Designing a minibinder against a carboxymuconolactone decarboxylase-like protein

A phenylalanine offers its aromatic ring on a largely helical face of our target, a carboxymuconolactone decarboxylase-like domain-containing protein from a Nitrospinota bacterium. We start with a 63-residue, three-helix binder. All structures and binding outcomes here come from computer prediction, not from laboratory measurement.

Target sequence: MNFMRGAAINGWKIFLFSRFSWRESTMADDFFEPAIRSQNLRHGEGHGERVFSRLNEFDPDFSMLMQRFVWGGLYSREVLPQKVRELCSIAALCVTGKLSQLRSHFSAARKLGVDDKEIMEVIFQMAVYGGAPVVLEGLKVFEEWLASSEIQTETGEEKE

Starting binder: ELSEKDRERERLLRALVREYQASGGASPAQLEAAVERFRRIIRLARARGRDSDAEEERRRRAR

The two are predicted to dock like this:
Amino acid sequence: MNFMRGAAINGWKIFLFSRFSWRESTMADDFFEPAIRSQNLRHGEGHGERVFSRLNEFDPDFSMLMQRFVWGGLYSREVLPQKVRELCSIAALCVTGKLSQLRSHFSAARKLGVDDKEIMEVIFQMAVYGGAPVVLEGLKVFEEWLASSEIQTETGEEKE
Amino acid sequence: ELSEKDRERERLLRALVREYQASGGASPAQLEAAVERFRRIIRLARARGRDSDAEEERRRRAR
């Protein structure tokens, strides 16, 4: 039985409950390929497959939730250009103080073609919502990321 | 050298941090550290060759 056959009920719980038996239908799911492609677009070839494989070992339900809802259901949507979607993520993480996740989103934004000065512009704009502390902390993480990326570029690998 | 847009950003950063200092939130050393960090960010961004202006110029020449 496949609970994922698109019950049109607006509900996070229905989606989670439906994936309880997803293992046998995972590769036929309409969300899986877009989810993998969205992750690879942001993080490089093979990344989505590795994340799926690793998370699947720990918690298959959570792994499928990440693939279906986050990547396949939200991040793959084209209503917003992908680079704009990443800028929105950076703004949210910066103003909420979730700074540990900023670096991976800076890297994803760059891979999607976001200019470094566009990222800086977003960080400055967060002064409107969080004042100087948000901007100062965002710039600190941004500088550290730029410096780390320069080291990785010289060695031919990008650190994440 | 800073572009005009980057000089504007530095002026805004200085104004932001000075207001924060006036409320007791940052020291004079923190102001200068923030400006130094900003200038390092600009330097790093230019050195990577990922500045959109530099990339666009390279593409025009390649045609």

That ring is the target's Phe124. It lies in a hydrophobic strip with Met120, Leu136, Leu139, Phe142 and Leu146, bordered by charged residues such as Arg110, Lys117 and Glu143. The binder's first two helices cover this strip. Each mutant is built on the running best and compared with it.

1. Arg40Tyr, Ile41Arg and Arg50Phe together are expected to weaken the complex greatly. Before the edits, the binder's Arg40 forms a salt bridge with the target's Glu143, Ile41 nestles against Leu139, Phe142 and Leu146, and loop residue Arg50 grazes Asp115. The mutant cannot be placed reliably. Putting a charge into a hydrophobic patch is a plausible cause, though the edits cannot be separated.

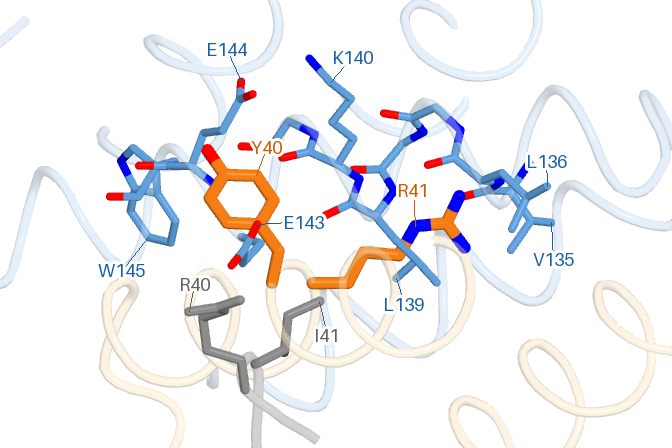
Ile41Arg and Arg40Tyr laid onto the earlier design's pose near the target's Leu139, Lys140 and Glu143, with old side chains gray, new ones orange and target residues blue. Each close-up shows one of several predicted models, with close polar atoms joined by dashes; only those that persist from model to model count as bonds in the text.

2. Leu16Phe, Ile42Leu and Arg48His versus the running best: the predicted advantage goes to the running best. Originally, the binder's Leu16 rests on the target's Ala127, Ala132 and Val135, Ile42 on Met120, and Arg48 on Leu146. The mutant's position is uncertain, and no single edit can be blamed.

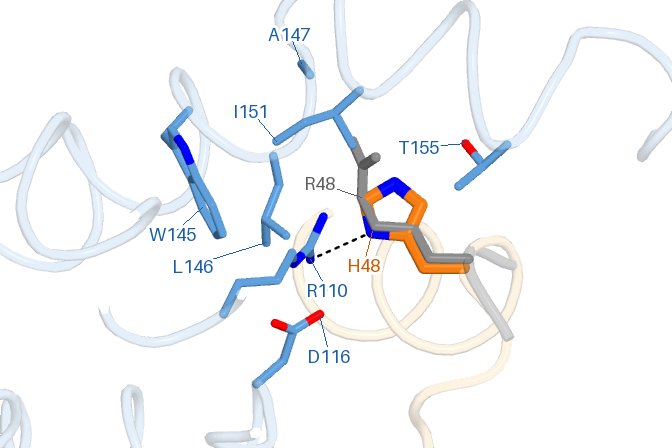
Arg48His near the target's Arg110, Asp116 and Leu146.

3. The Ile42Trp mutant, modelled with the target, seems a weaker binder. Ile42, on helix 2, leans on the target's Met120, whereas the tryptophan version finds no dependable docking position. The large indole ring may simply not fit.

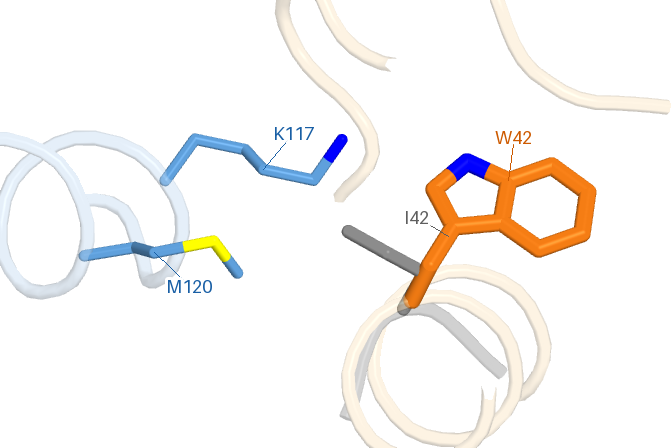
Ile42Trp beside the target's Lys117 and Met120.

4. Introducing Leu16Val, Ile41Val and Leu44Ile lowers predicted affinity. All of these binder positions meet hydrophobic target surface, with Leu44 lying on Leu146 and Ala147. The new contacts are too uncertain to read, but the valines are shorter and isoleucine branches closer to the backbone, so the combination may fill the interface less well.

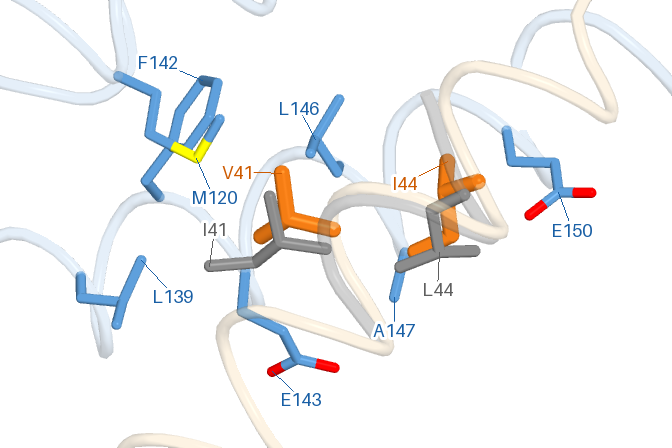
Ile41Val and Leu44Ile facing the target's Leu139, Phe142, Leu146 and Ala147.

5. The binder bearing Leu44Tyr performs much like the running best in the prediction. Tyrosine keeps leucine's contacts with the target's Leu146 and Ala147 and also reaches Glu143 and Glu150. There seems to be room for a ring here but no reward for it, and Leu44 stays.

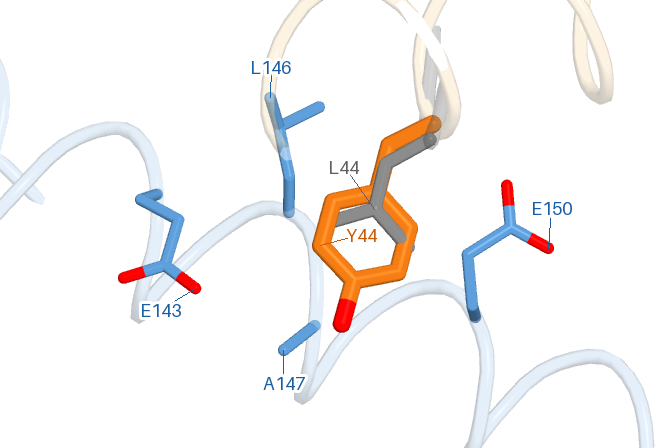
Leu44Tyr with the target's Glu143, Leu146, Ala147 and Glu150.

6. Tyr20Met is expected to weaken the complex. The helix 1 tyrosine covers the target's Ala132, Pro133 and Leu136, and with methionine the binding arrangement becomes unclear. Aromatic rings stack well on proline, and a flexible chain is probably a poor substitute.

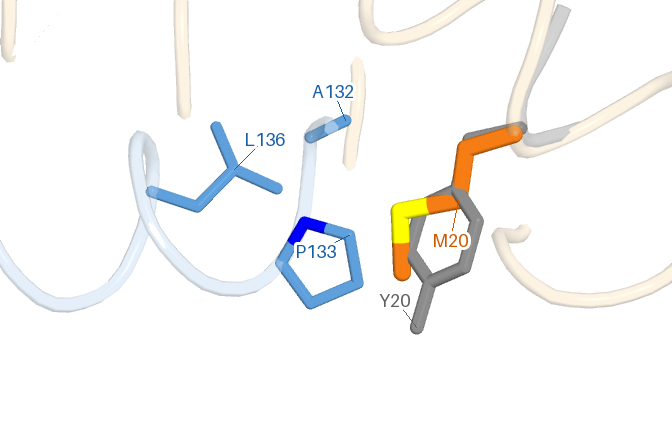
Tyr20Met beside the target's Ala132, Pro133 and Leu136.

7. Ala34Val against the running best: the modelled comparison favors the running best. Ala34, on helix 2, only brushes the target's Leu136, and the valine mutant has no trustworthy placement. A branched side chain may crowd this spot, and valine also suits helices less well.

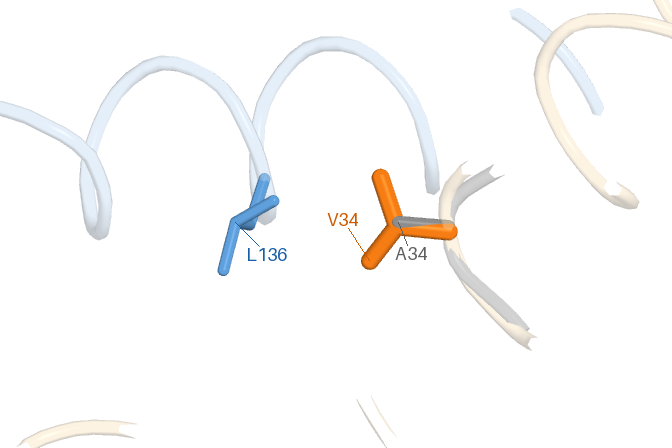
Ala34Val next to the target's Leu136.

8. Modelled with the target, the Ser23Glu mutant appears to be a stronger binder. Neither serine nor glutamate at this helix 1 position makes lasting contact with the target, so the contacts do not explain the gain. The edit joins the running best.

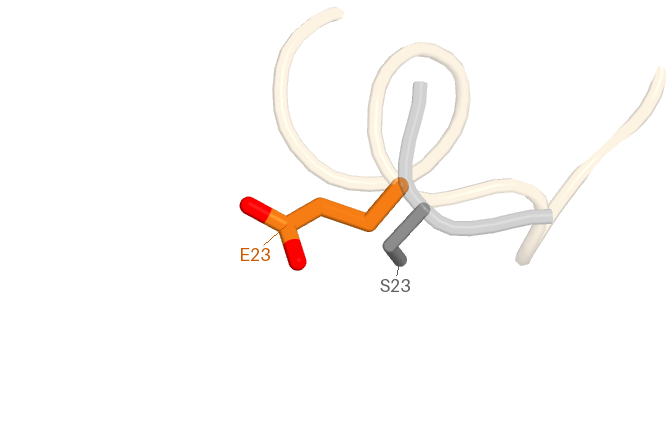
Ser23Glu, with no target residue close enough to be drawn.

9. Introducing Leu13Ile reduces computed affinity. In the running best, this helix 1 leucine lightly touches the target's Phe124, Leu136 and Leu139. Isoleucine presses more firmly on Phe124 and Leu139, but the binder's Ile42 loses Met120. A tighter fit in one place may disturb the fit elsewhere.

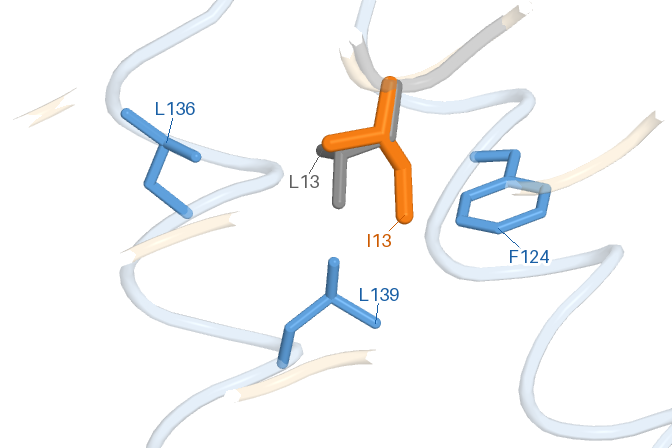
Leu13Ile among the target's Phe124, Leu136 and Leu139.

10. The binder bearing Asp6Thr is predicted to fall far short of the running best. Asp6, early in helix 1, forms a salt bridge with the target's Lys117, while neutral threonine makes no stable contact. The binder's Arg9 and Ile42 also lose their proximity to that lysine, suggesting that the charge pair anchors this end of the interface.

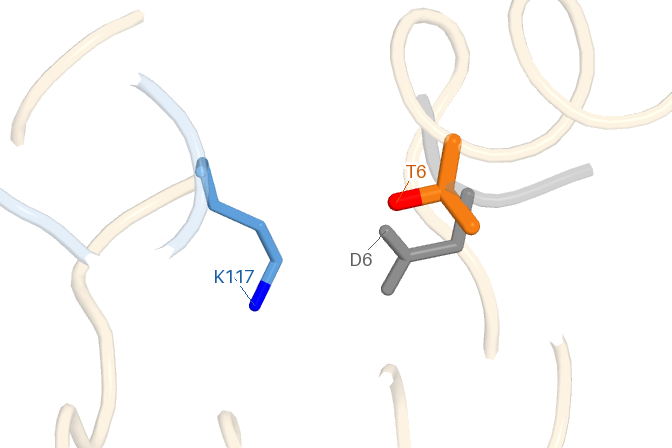
Asp6Thr near the target's Lys117.

11. Arg48Gln is expected to strengthen the complex greatly. Arg48, late in helix 2, has a salt bridge with the target's Asp116 but sits against the equally positive Arg110. Glutamine instead hydrogen-bonds to Arg110 and the Leu146 backbone, and touches Thr155. Swapping repulsion for hydrogen bonds probably helps, although the binder's Arg50 now moves up against both Asp116 and Arg110. Gln48 is carried forward.

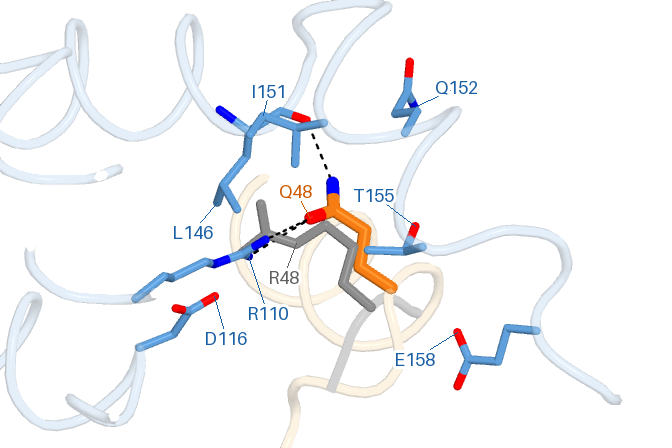
Arg48Gln with the target's Arg110, Asp116, Leu146 and Thr155.

12. Leu12Phe, Ala45Ile and Ala54Glu versus the running best: the predicted advantage goes to the mutant. The binder's Phe12 lies on the target's Phe124, as leucine did. Where Ala45 just reached Asp116, Ile45 settles against both Asp116 and Leu146. Position 54, on helix 3, stays clear of the target. Better filling at position 45 is a tempting explanation, but that edit is not tested alone. All three are kept.

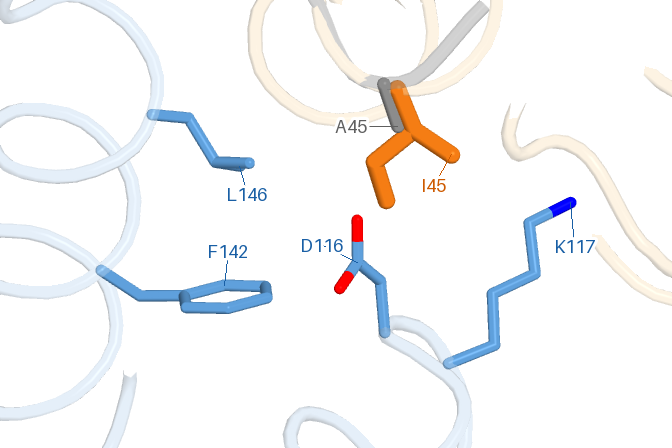
Ala45Ile among the target's Asp116, Lys117, Phe142 and Leu146.

13. The Val17Lys mutant looks a far weaker binder in the model. Val17, on helix 1, skims the target's Leu136, and lysine lies more fully against it. The added contact probably comes at the price of holding a charge against hydrophobic surface.

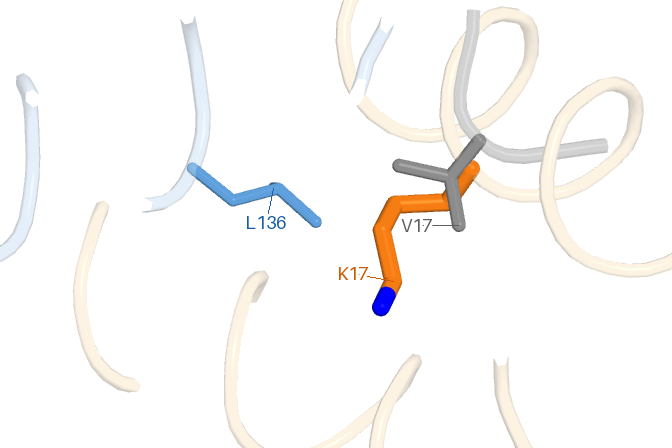
Val17Lys beside the target's Leu136.

14. Introducing Leu44Pro sharply lowers predicted affinity. Leucine's packing on the target's Leu146 and Ala147 gives way to a faint touch on Glu150, and the binder's Gln48 loses its hydrogen bonds to Arg110 and Leu146. Proline lacks the backbone NH a helix needs, so it likely distorts helix 2, which tyrosine at this position would not.

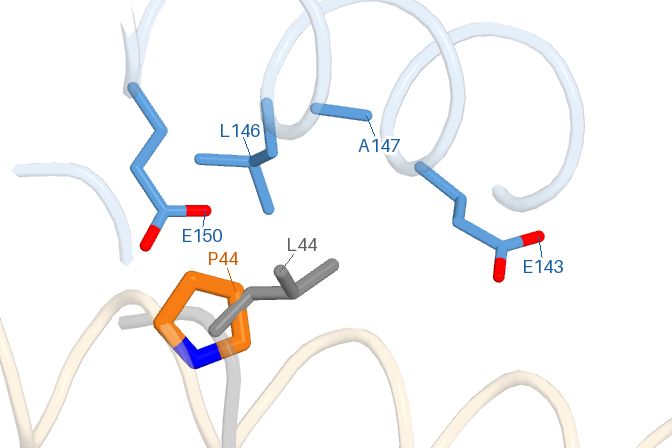
Leu44Pro near the target's Leu146, Ala147 and Glu150.

15. The binder bearing Phe12Met is computed to do about as well as the running best. Methionine makes only glancing contact with the target's Phe124, but the binder's Leu13 moves onto that ring, perhaps compensating. An aromatic at position 12 seems optional, though Phe12 remains.

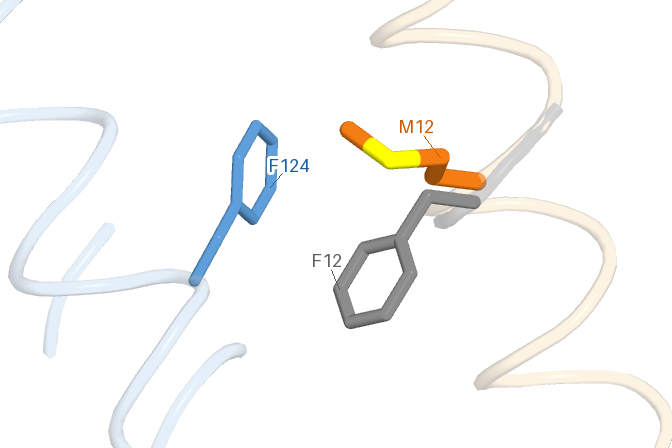
Phe12Met next to the target's Phe124.

16. Ile41His is expected to weaken the complex severely. Histidine retains isoleucine's contacts with the target's Leu139, Phe142, Glu143 and Leu146, adding Met120 and a hydrogen bond to the Leu139 backbone. That bond probably cannot repay the cost of burying a polar ring in such an oily pocket.

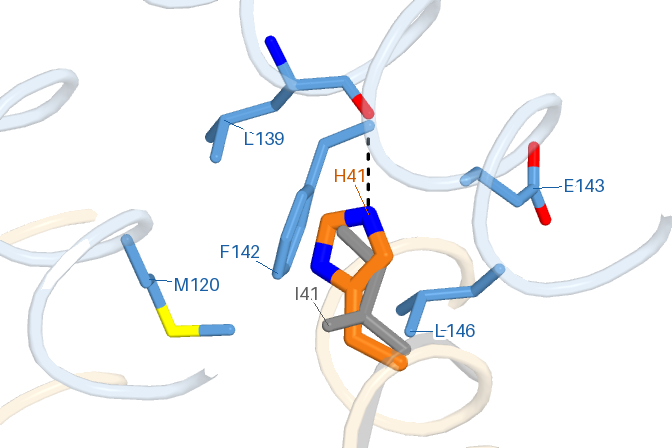
Ile41His among the target's Met120, Leu139, Phe142 and Leu146.

17. Glu4Arg against the running best: roughly a tie in predicted binding. Neither side chain engages the target from the start of helix 1, which may be why reversing the charge matters so little. Glu4 stays.

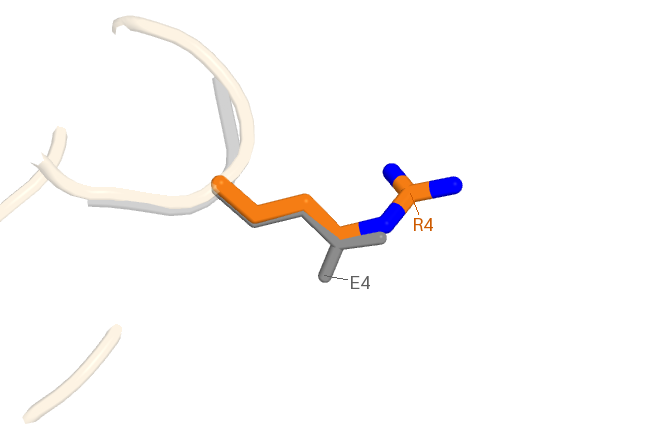
Glu4Arg, with no target residue near enough to show.

18. The mutant with Leu16Phe, Ile41Asn and Arg50Tyr appears in the model to bind far more weakly. The binder's Phe16 meets the same target residues as leucine. Asn41 trades packing on Leu139 for a hydrogen bond to its backbone, and Tyr50 gives up arginine's salt bridge with Asp116, merely grazing Asp115. A polar residue at position 41 echoes the histidine result, but the other edits may contribute.

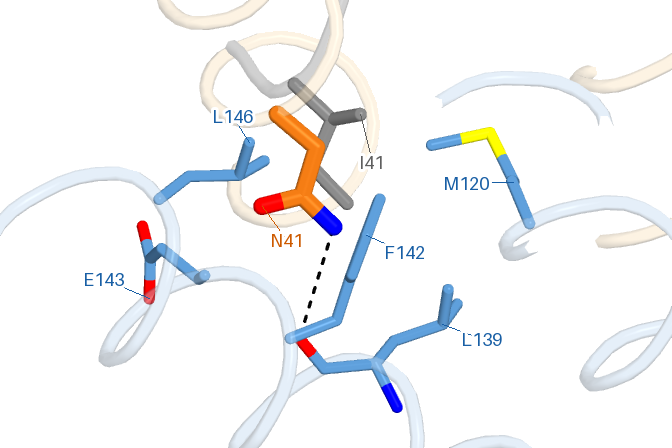
Ile41Asn facing the target's Met120, Leu139, Phe142 and Leu146.

19. Introducing Ala34Ser leaves predicted affinity about the same. Like alanine, serine only just reaches the target's Leu136. Taken with the valine result, this suggests that a small side chain matters more here than a hydrophobic one. Ala34 is retained.

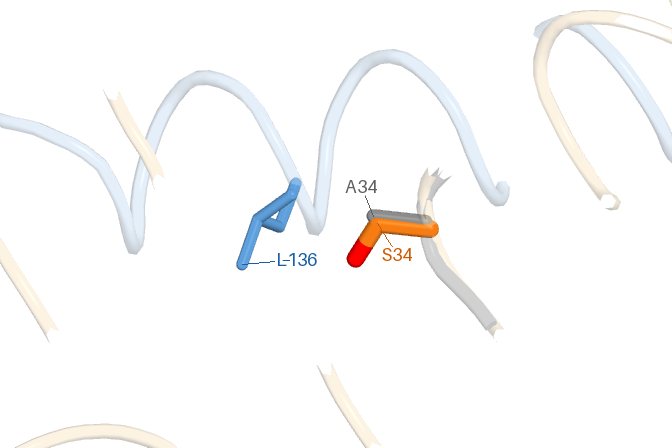
Ala34Ser beside the target's Leu136.

The best design overall is mutant 12, which carries Leu12Phe, Ser23Glu, Ala45Ile, Arg48Gln and Ala54Glu. It is predicted to bind far better than the starting design, and its interface is modelled with confidence.

Final binder: ELSEKDRERERFLRALVREYQAEGGASPAQLEAAVERFRRIIRLIRAQGRDSDEEEERRRRAR

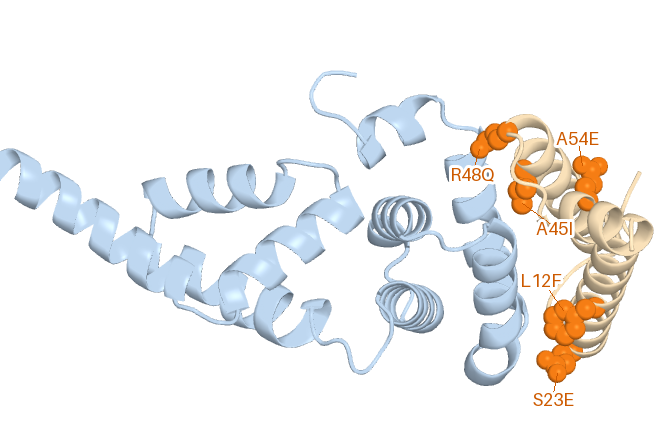
The whole final complex, with the target pale blue, the binder pale orange and side chains that differ from the start as orange spheres.

So what does this target want? The predictions favor a hydrophobic center, with the binder's Ile41 against the target's Leu139, Phe142 and Leu146, and Leu44 and Ile45 alongside. Binder residues Phe12 and Phe38 cover the target's Phe124, Leu13 meets Leu139, Leu16 lies on Ala127 and Val135, and an aromatic at position 20 rests on Pro133.

Around the rim, they favor matched polar partners: an acid at binder position 6 for the target's Lys117, and a neutral glutamine at 48 for Arg110 and the Leu146 backbone. The binder's Arg37 and Arg40 pair with Glu143, and Arg50 with Asp116, though none is tested alone. Glutamate at 23 is also favored, for reasons the contacts leave open.

The predictions disfavor polar side chains at binder position 41, lysine at 17, proline at 44, tryptophan at 42, and branching next to the backbone at 13 or 34. On this surface, an extra contact seems to help only when its shape and chemistry suit the spot.